# Fitting a nanobody to a hydrophobic face with charged edges

An exposed hydrophobic surface poses two problems for a binder: it must be covered with side chains of matching shape, and the polar groups around it must keep a partner or access to water. The site studied here mixed aromatic and aliphatic residues with arginine, aspartate and lysine, spread over helices and neighboring strands. It belonged to the cytotoxic translational repressor of a toxin-antitoxin stability system from Actinomycetota.

Target sequence: MPTFETTPRFDRDFKKLTAEDRARFLKVVWDQFIPDLAAGRFRPGLRVKRVQGAPGVYEMTWAPDGRATWQYGPEQQPGTPHVIWRRVGTHAIFDPGPP

Starting nanobody (VHH) sequence: EVQLVESGGGVVQPGGSLRLSCAASGFTFSDNLMYWYRQAAGIERELIASIFSDSSPYYVKSVKGRFTISRDNSENTMYLQMNSLRAEDTGLYYCAKRAGGGEFVDFLNSGPPDYWGQGTLVTVSS

The two are predicted to dock like this:
């Protein structure tokens, strides 16, 4: 089971989501992101890619205009990915950013 | 010191209703994801519902549509309205919270919560 932490900016972004968007994001994280991260590969529908201009930062898609960014952090358990969530919201998390 | 105190349990007939309360103190209640768990005799405690600080609820399948979780952040209290009660709902009901870094991390954490109340007993019998 991967381990997670968040930045203060992510916590603020998360609180700003509507209840509907929060539920949608959490469902995608539970049903798709976590299993794929544990398996070592992400399904195409998550549209995981590196964020250009932000070394070490990755993005994923959870809705048509729903985006989130993360980076890997030091493993808290050997052999288990550790993810630091940075932003969640619309594409506006990239511009004006920062992602 | 974190304290969680459940109340409202009792004996009720199948199809009946009960409302549970959880009085909270020793932390910023309005910032926390809160949980209801239950424990039937001889089995592990199971999550039944959780509620975000903005009152957004989550329910497990077995109680969805029958139970309603709510909170009053000004009174530091969480509630569980239980309707259409069944014999299998019999058990000890706990409110709980995690000591994590925020609601998102807490919601994704599959381990047991860090803080528990004493529980309130619900008995559904003829």
């Amino acid at each position: 089971m991967p381990t997670f932490e968040t930045t203060p900016r992510f916590d603020r972004d998360f609180k700003k989501l509507t209840a509907e968007d929060r539920a949608r994001f959490l469902k995608v994280v539970w049903d798709q992101f976590i299993p794929d991260l544990a398996a070592g590969r992400f399904r195409p529908g998550l549209r995981v890619k590196r964020v250009q201009g932000a070394p070490g930062v990755y993005e994923m898609t959870w809705a048509p205009d729903g985006r989130a960014t993360w980076q890997y952090g030091p493993e808290q358990q050997p052999g288990t990915p550790h993810v630091i969530w940075r932003r969640v919201g619309t594409h506006a998390i990239f511009d004006p950013g920062p992602p | 010191e974190v304290q969680l105190v459940e109340s409202g349990g009792g004996v009720v007939q199948p199809g009946g209703s009960l409302r549970l309360s959880c009085a909270a103190s020793g932390f910023t209640f309005s910032d926390n994801l809160m949980y209801w768990y239950r424990q039937a005799a001889g089995i592990e405690r199971e999550l039944i519902a959780s509620i975000f600080s903005d009152s957004s609820p989550y329910y497990v399948k077995s109680v969805k549509g029958r139970f309603t979780i709510s909170r009053d952040n000004s009174e530091n209290t969480m509630y569980l309205q239980m309707n259409s009660l069944r014999a299998e709902d019999t058990g000890l009901y706990y409110c709980a919270k995690r000591a994590g870094g925020g609601e998102f991390v807490d919601f994704l954490n599959s381990g047991p919560p860090d803080y528990w109340g004493q529980g309130t007993l619900v008995t559904v019998s003829s």

All structures and binding outcomes described here came from computation, not experiment. Residues are numbered sequentially along each chain, without an antibody numbering scheme. In each round a script mutated the template, meaning the best design so far.

The starting binder used two loops. From CDR2, Phe52 rested on target Phe14, Arg22 and Leu26, while Asp54 formed a salt bridge and Ser56 a hydrogen bond with that arginine. From CDR3, Phe104 sat in a largely aromatic pocket, Phe107 touched target Leu26, and Leu108 lay against target Phe4 and Trp30.

## CDR2 and the nearby stretch of CDR3

Round 1 introduced S55G/G102N at two binder positions that had no stable contact with the target. The modelled interaction was essentially unchanged, and the template was kept. Gly55 found no partner, Asn102 hydrogen-bonded to target Thr6, and binder Phe52 lost its contact with target Arg22. The gain and the loss may have offset each other.

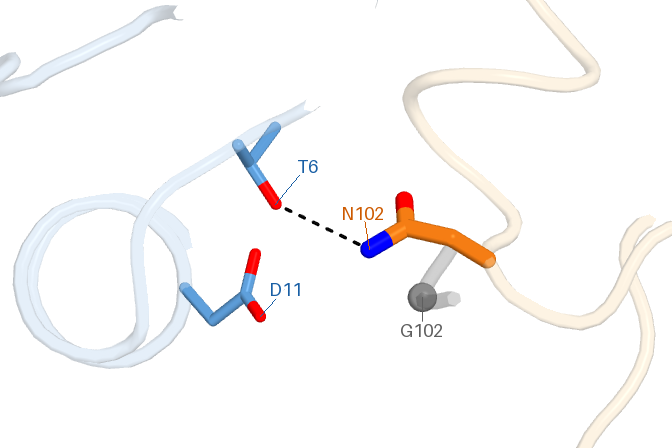
G102N beside target Thr6 and Asp11, with the old side chain in gray, the new one in orange and target residues in blue. Only one of the repeated predictions is pictured each time, with dashes for its possible hydrogen bonds; a bond that most other predictions lack is treated as absent in the text.

Round 2 tested F52L/E103D. Binder Phe52 had covered target Phe14, Arg22 and Leu26, whereas Glu103 only grazed target Lys15. The calculation disfavored the pair, and it could not place the binder reliably. Leucine may have been a poor substitute for a broad, flat ring, although the shorter acid at position 103 could also have contributed.

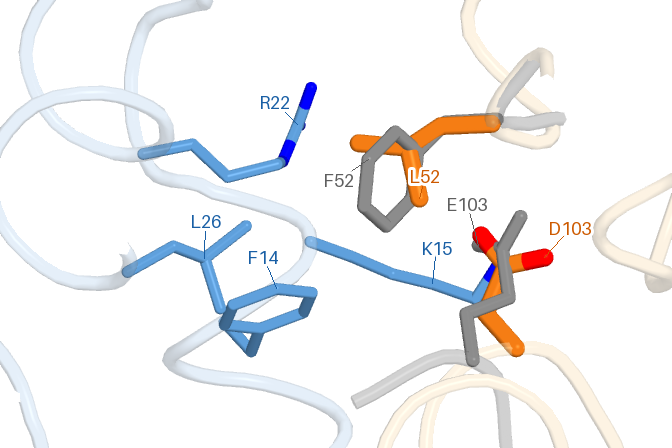
F52L/E103D overlaid on the template's pose, with target Phe14, Lys15, Arg22 and Leu26.

In round 3, Y58M replaced a CDR2 tyrosine that had no consistent partner on the target. The modelled interaction got weaker, and no dependable pose emerged. The contacts did not explain this result.

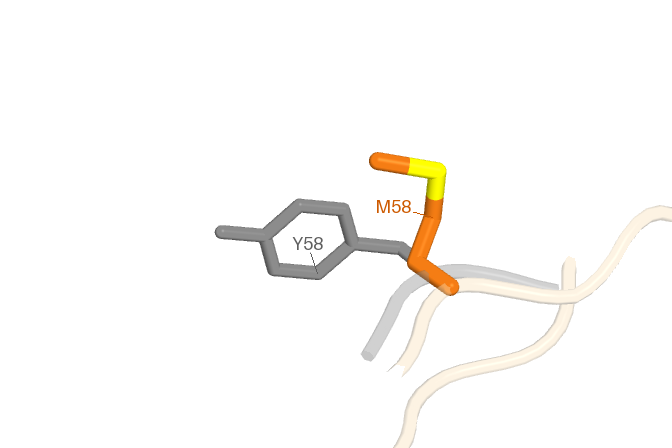
Y58M, with no target residue near enough to be drawn.

## The aromatic pocket

Round 4 combined F104V/S110V. Binder Phe104 had been surrounded by target Thr6, Phe10, Phe14, Phe25, Leu26 and Trp85, while Ser110 made no lasting contact. This variant was disfavored by the calculation, and its placement was uncertain. Valine was probably too small to fill the pocket, but its effect could not be separated from the change at position 110.

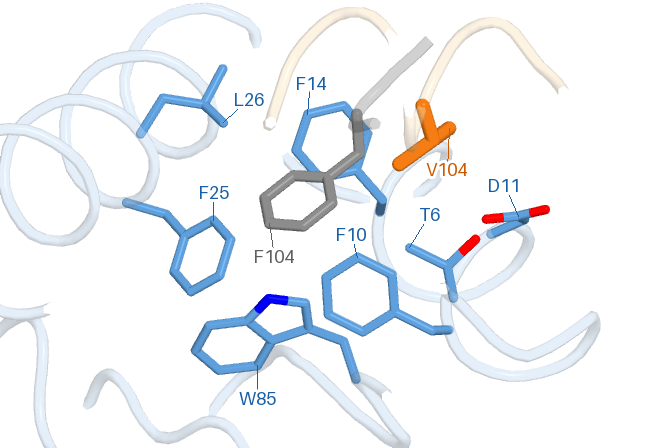
F104V among target Thr6, Phe10, Asp11, Phe14, Phe25, Leu26 and Trp85.

Round 5 changed the same pocket residue alone, with F104M. The modelled interaction became much weaker, leaving no trustworthy pose. Methionine is hydrophobic and fairly large, so the result suggested that nonpolar bulk was not enough. A rigid ring probably matched the aromatic walls better than a flexible chain did.

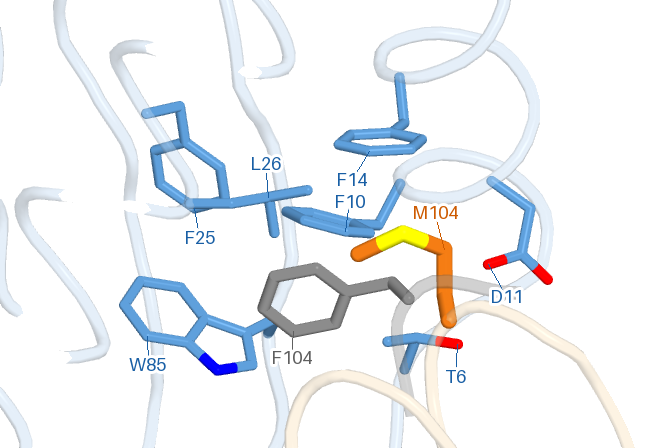
F104M in the pocket around target Phe10, Phe14, Phe25, Leu26 and Trp85.

## CDR3 over the target's Phe4 and Trp30

Round 6 applied L108I/S110Q, still to the starting design. Binder Leu108 had touched target Phe4 and Trp30, and Ser110 had no regular partner. The modelled interaction got stronger, and this variant became the template.

Ile108 kept only the contact with target Phe4, but Gln110 reached target Met1 and Trp30, and binder Val105 settled against target Thr6. Glutamine is longer than serine and can lay its methylenes and amide against a ring while staying partly solvated. The two mutations may thus have shared the surface more effectively, though neither was tested alone.

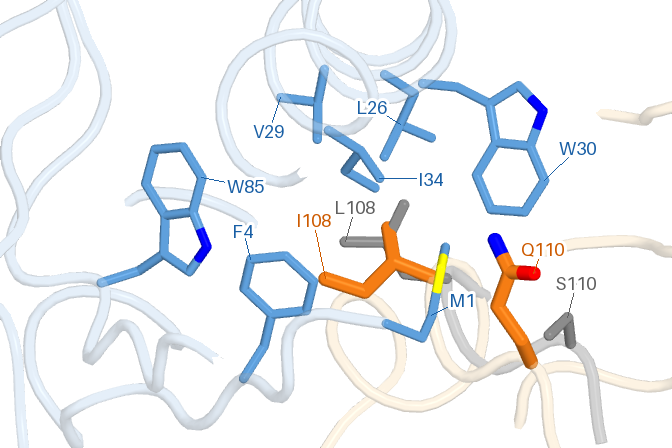
L108I/S110Q near target Met1, Phe4, Val29, Trp30 and Ile34.

Round 7 tried E103N/I108F. In the new template, binder Glu103 had no stable contact and Ile108 leaned on target Phe4. The calculation strongly disfavored the combination and gave no reliable pose. A phenyl ring may have crowded the space at position 108, but the loss of charge at position 103 remained another possible cause.

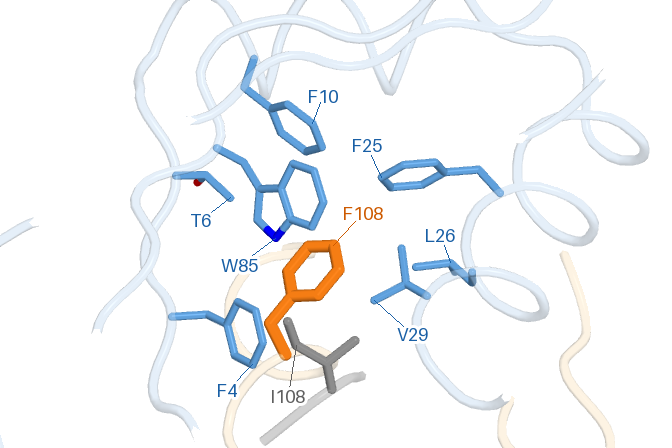
I108F with target Phe4, Thr6, Phe10, Phe25, Leu26, Val29 and Trp85.

## Around the target's Phe14 and Leu26

Round 8 made the single mutation F104H, at the binder ring enclosed by target Phe10, Phe14, Phe25, Trp85 and their neighbors. A far weaker modelled interaction resulted, with no well-defined placement. Histidine is flat and aromatic, but it is smaller than phenylalanine and its nitrogens are costly to bury without partners. Together with the valine and methionine variants, it suggested that the pocket preferred size, flatness and nonpolar character in one side chain.

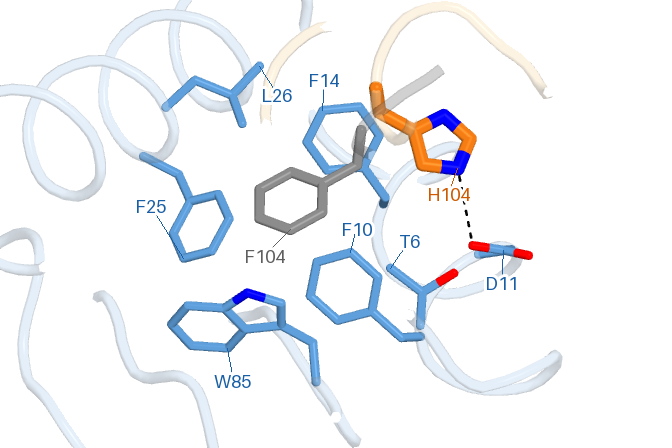
F104H surrounded by target Thr6, Phe10, Asp11, Phe14, Phe25, Leu26 and Trp85.

In round 9, F52R replaced the CDR2 ring that lay across target Phe14, Arg22 and Leu26. It was heavily disfavored by the calculation, and the binder's position could not be established. The likely reason was that it put a positive charge on a hydrophobic patch, right beside the target's own arginine.

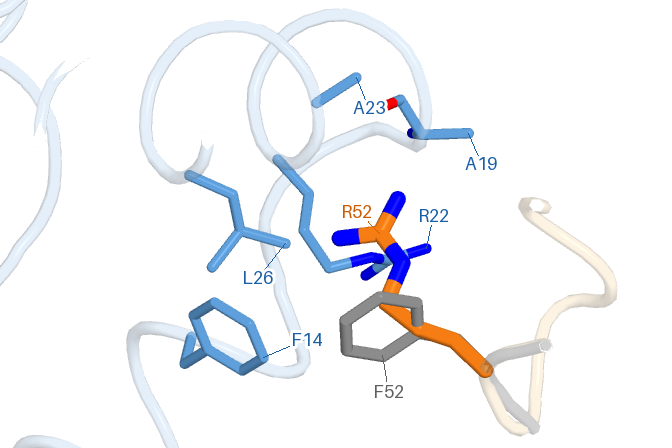
F52R overlaid on the template's pose, with target Phe14, Ala19, Arg22, Ala23 and Leu26.

## CDR1 and the flank of CDR3

Round 10 paired D31K/I108L. Binder Asp31, in CDR1, had no persistent contact, and Ile108 touched target Phe4. The modelled interaction weakened. Lys31 remained unengaged, Leu108 met target Phe4, Val29 and Ile34, and binder Val105 lost target Thr6. Wider contact at one position therefore did not guarantee a better prediction. Leucine may have shifted the loop, or the charge reversal may have acted at a distance.

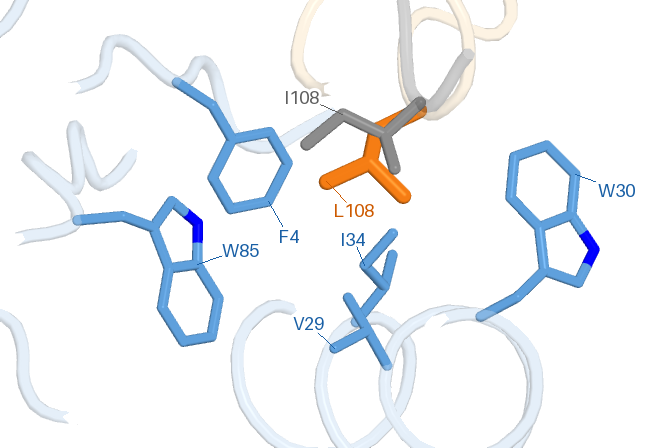
I108L beside target Phe4, Val29, Trp30, Ile34 and Trp85.

Round 11 introduced I108L/Q110N, where binder Ile108 had contacted target Phe4 and Gln110 had spanned target Met1 and Trp30. The calculation disfavored the change. Leu108 touched target Phe4, Val29 and Trp30, while Asn110 retained only the tryptophan. Asparagine is one methylene shorter than glutamine, which plausibly cost it the reach to target Met1. Leucine was common to this round and the previous one, however, and may have shared the blame.

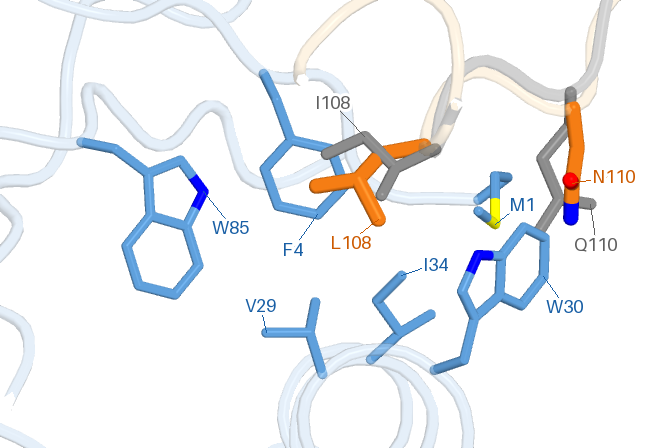
I108L/Q110N with target Met1, Phe4, Val29, Trp30, Ile34 and Trp85.

In round 12, D31E lengthened the unengaged CDR1 acid while keeping its charge. The modelled interaction stayed about level, so the template from round 6 was retained. Glu31 also made no stable contact, as might be expected of a conservative change outside the interface.

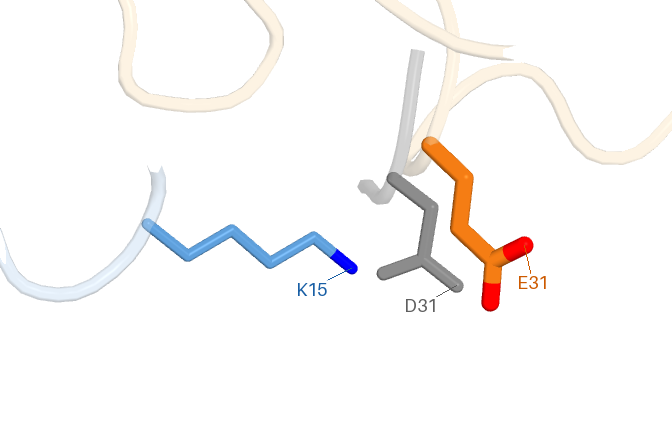
D31E and target Lys15.

## The helix bearing the target's Arg22, and its surroundings

Round 13 tested D54Y/F107Y. Binder Asp54 had formed the salt bridge to target Arg22, and Phe107 had rested on target Leu26. The modelled interaction came out weaker.

Tyr54 lay against target Ala23 and Leu26, while Tyr107 touched target Phe14 and Leu26 and made a backbone hydrogen bond with target Trp30. Meanwhile, target Arg22 lost both the salt bridge and its hydrogen bond to binder Ser56. The added packing probably failed to repay the loss of those polar partners, though the effects of the two tyrosines were not separated.

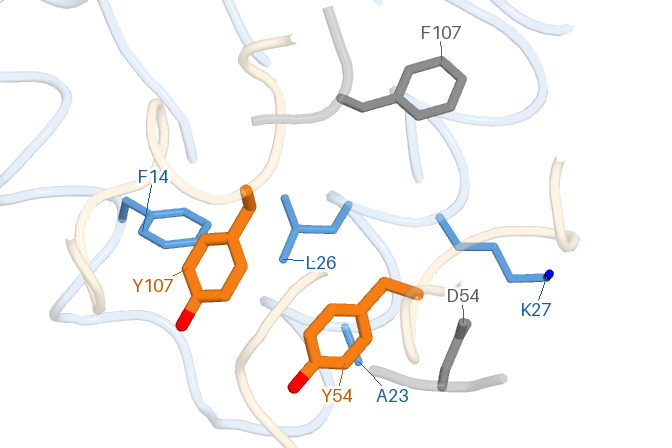
D54Y/F107Y with the template overlaid on the variant's pose, near target Phe14, Ala23, Leu26 and Lys27.

Round 14 brought in S56I/G102N. Binder Ser56 had hydrogen-bonded to target Arg22, and Gly102 had no steady partner. The calculation favored this pair, and both mutations were carried forward.

Ile56 nestled against target Ala19 and Arg22, Asn102 hydrogen-bonded to target Thr6 and Asp11, and binder Val105 moved from target Thr6 to Phe4. Arginine has a nonpolar stem that isoleucine can cover, while asparagine suits a polar rim. G102N had brought no net gain alongside S55G in round 1, but it had not reached target Asp11 then, so either mutation or both could have helped here.

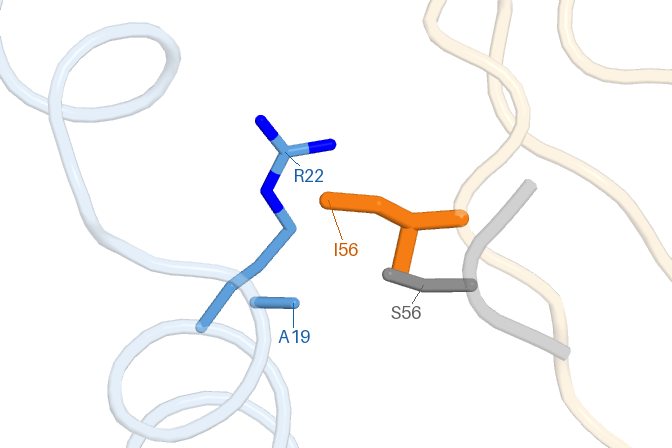
S56I next to target Ala19 and Arg22.

Round 15 combined F52R/N109W. In this template binder Phe52 touched target Phe14 and Leu26, and Asn109 only brushed target Trp30. The modelled interaction got far weaker, and no credible pose was found. F52R alone had been similarly disfavored in round 9, so the arginine was probably sufficient explanation. The tryptophan did not rescue it.

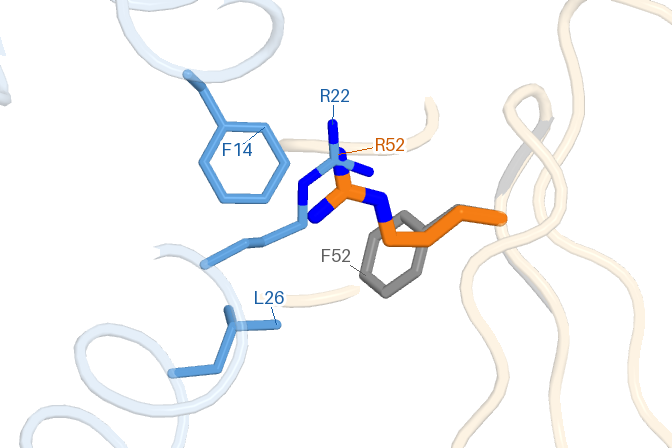
F52R superimposed on the template's pose, with target Phe14, Arg22 and Leu26.

Round 16 applied Y58M to the current template, in which binder Tyr58 still lacked a stable contact. The modelled interaction strengthened, and the variant became the template.

Met58 lay along target Arg22, Ala23 and Leu26, where a flexible nonpolar chain could plausibly follow the helix surface. The same mutation had been disfavored in round 3, before L108I/S110Q and S56I/G102N were present. Nearby binder Ile56 may have helped to seat it, although no round isolated that link. A mutation's predicted value thus depended on the sequence around it.

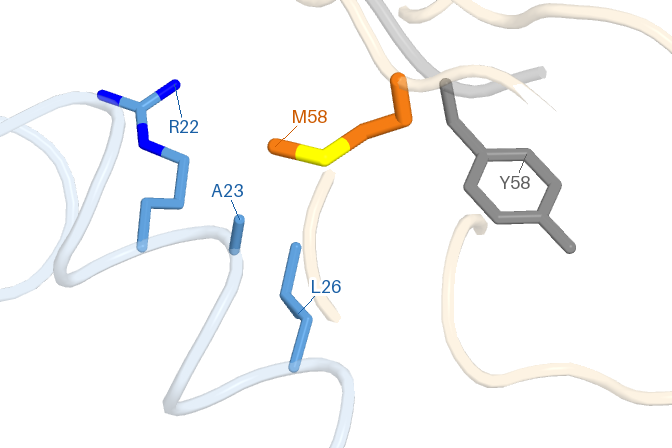
Y58M alongside target Arg22, Ala23 and Leu26.

Round 17 tried I56Y/I108A. Binder Ile56 had covered target Ala19 and Arg22, and Ile108 by now touched target Phe4, Val29 and Ile34. The pair was disfavored by the calculation.

Tyr56 contacted target Arg22, Ala23 and Leu26, and binder Met58 lost the first two of these. Ala108 reached only target Phe4, while binder Phe107 gained target Trp30. The tyrosine seemed to compete with Met58 for one surface as the alanine left another uncovered, and either effect could have mattered.

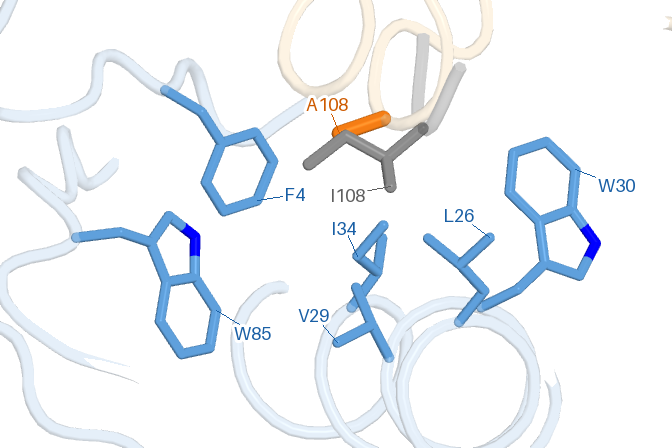
I108A with target Phe4, Leu26, Val29, Trp30, Ile34 and Trp85.

## The whole interface

The best design was the template from round 16, carrying S56I/Y58M/G102N/L108I/S110Q. Its modelled interaction was far stronger than that of the starting nanobody, and its interface was predicted with confidence.

Final sequence: EVQLVESGGGVVQPGGSLRLSCAASGFTFSDNLMYWYRQAAGIERELIASIFSDSIPMYVKSVKGRFTISRDNSENTMYLQMNSLRAEDTGLYYCAKRAGGNEFVDFINQGPPDYWGQGTLVTVSS

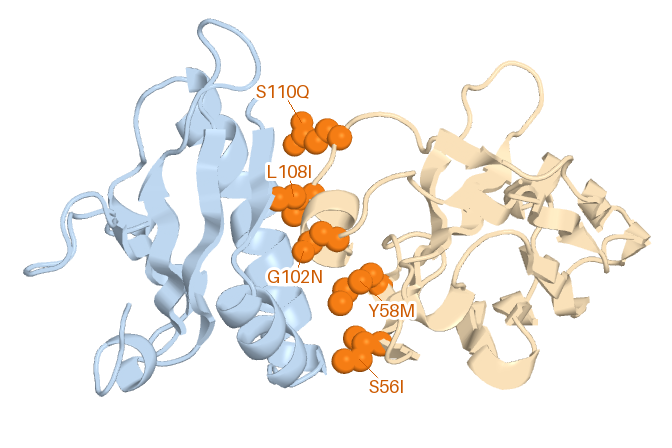
The final complex, with the target in pale blue, the binder in pale orange and side chains that differ from the start as orange spheres.

The predictions favored a binder built around two phenylalanines: Phe104 in the target's aromatic pocket, and Phe52 across target Phe14, Arg22 and Leu26. Medium-sized nonpolar side chains extended this core, with binder Ile56 and Met58 along the helix bearing target Arg22, and Ile108 on target Phe4, Val29 and Ile34. Binder Val105 added contact with target Phe4 and Glu5, and Phe107 with target Leu26.

At the edges, the favored design kept an acid at binder position 54 for target Arg22, a short amide at 102 for target Thr6 and Asp11, and a longer amide at 110 for target Met1 and Trp30. Those preferences, like the ones at 56 and 108, rested on paired mutations and were less certain.

The calculation argued most clearly against methionine or histidine at binder position 104 and arginine at 52. It also disfavored combinations that shrank either of those phenylalanines, traded the salt bridge for aromatic packing, or replaced Ile108 with alanine, leucine or phenylalanine. Overall, it favored keeping the aromatic core intact and surrounding it with side chains that fitted both the target and one another.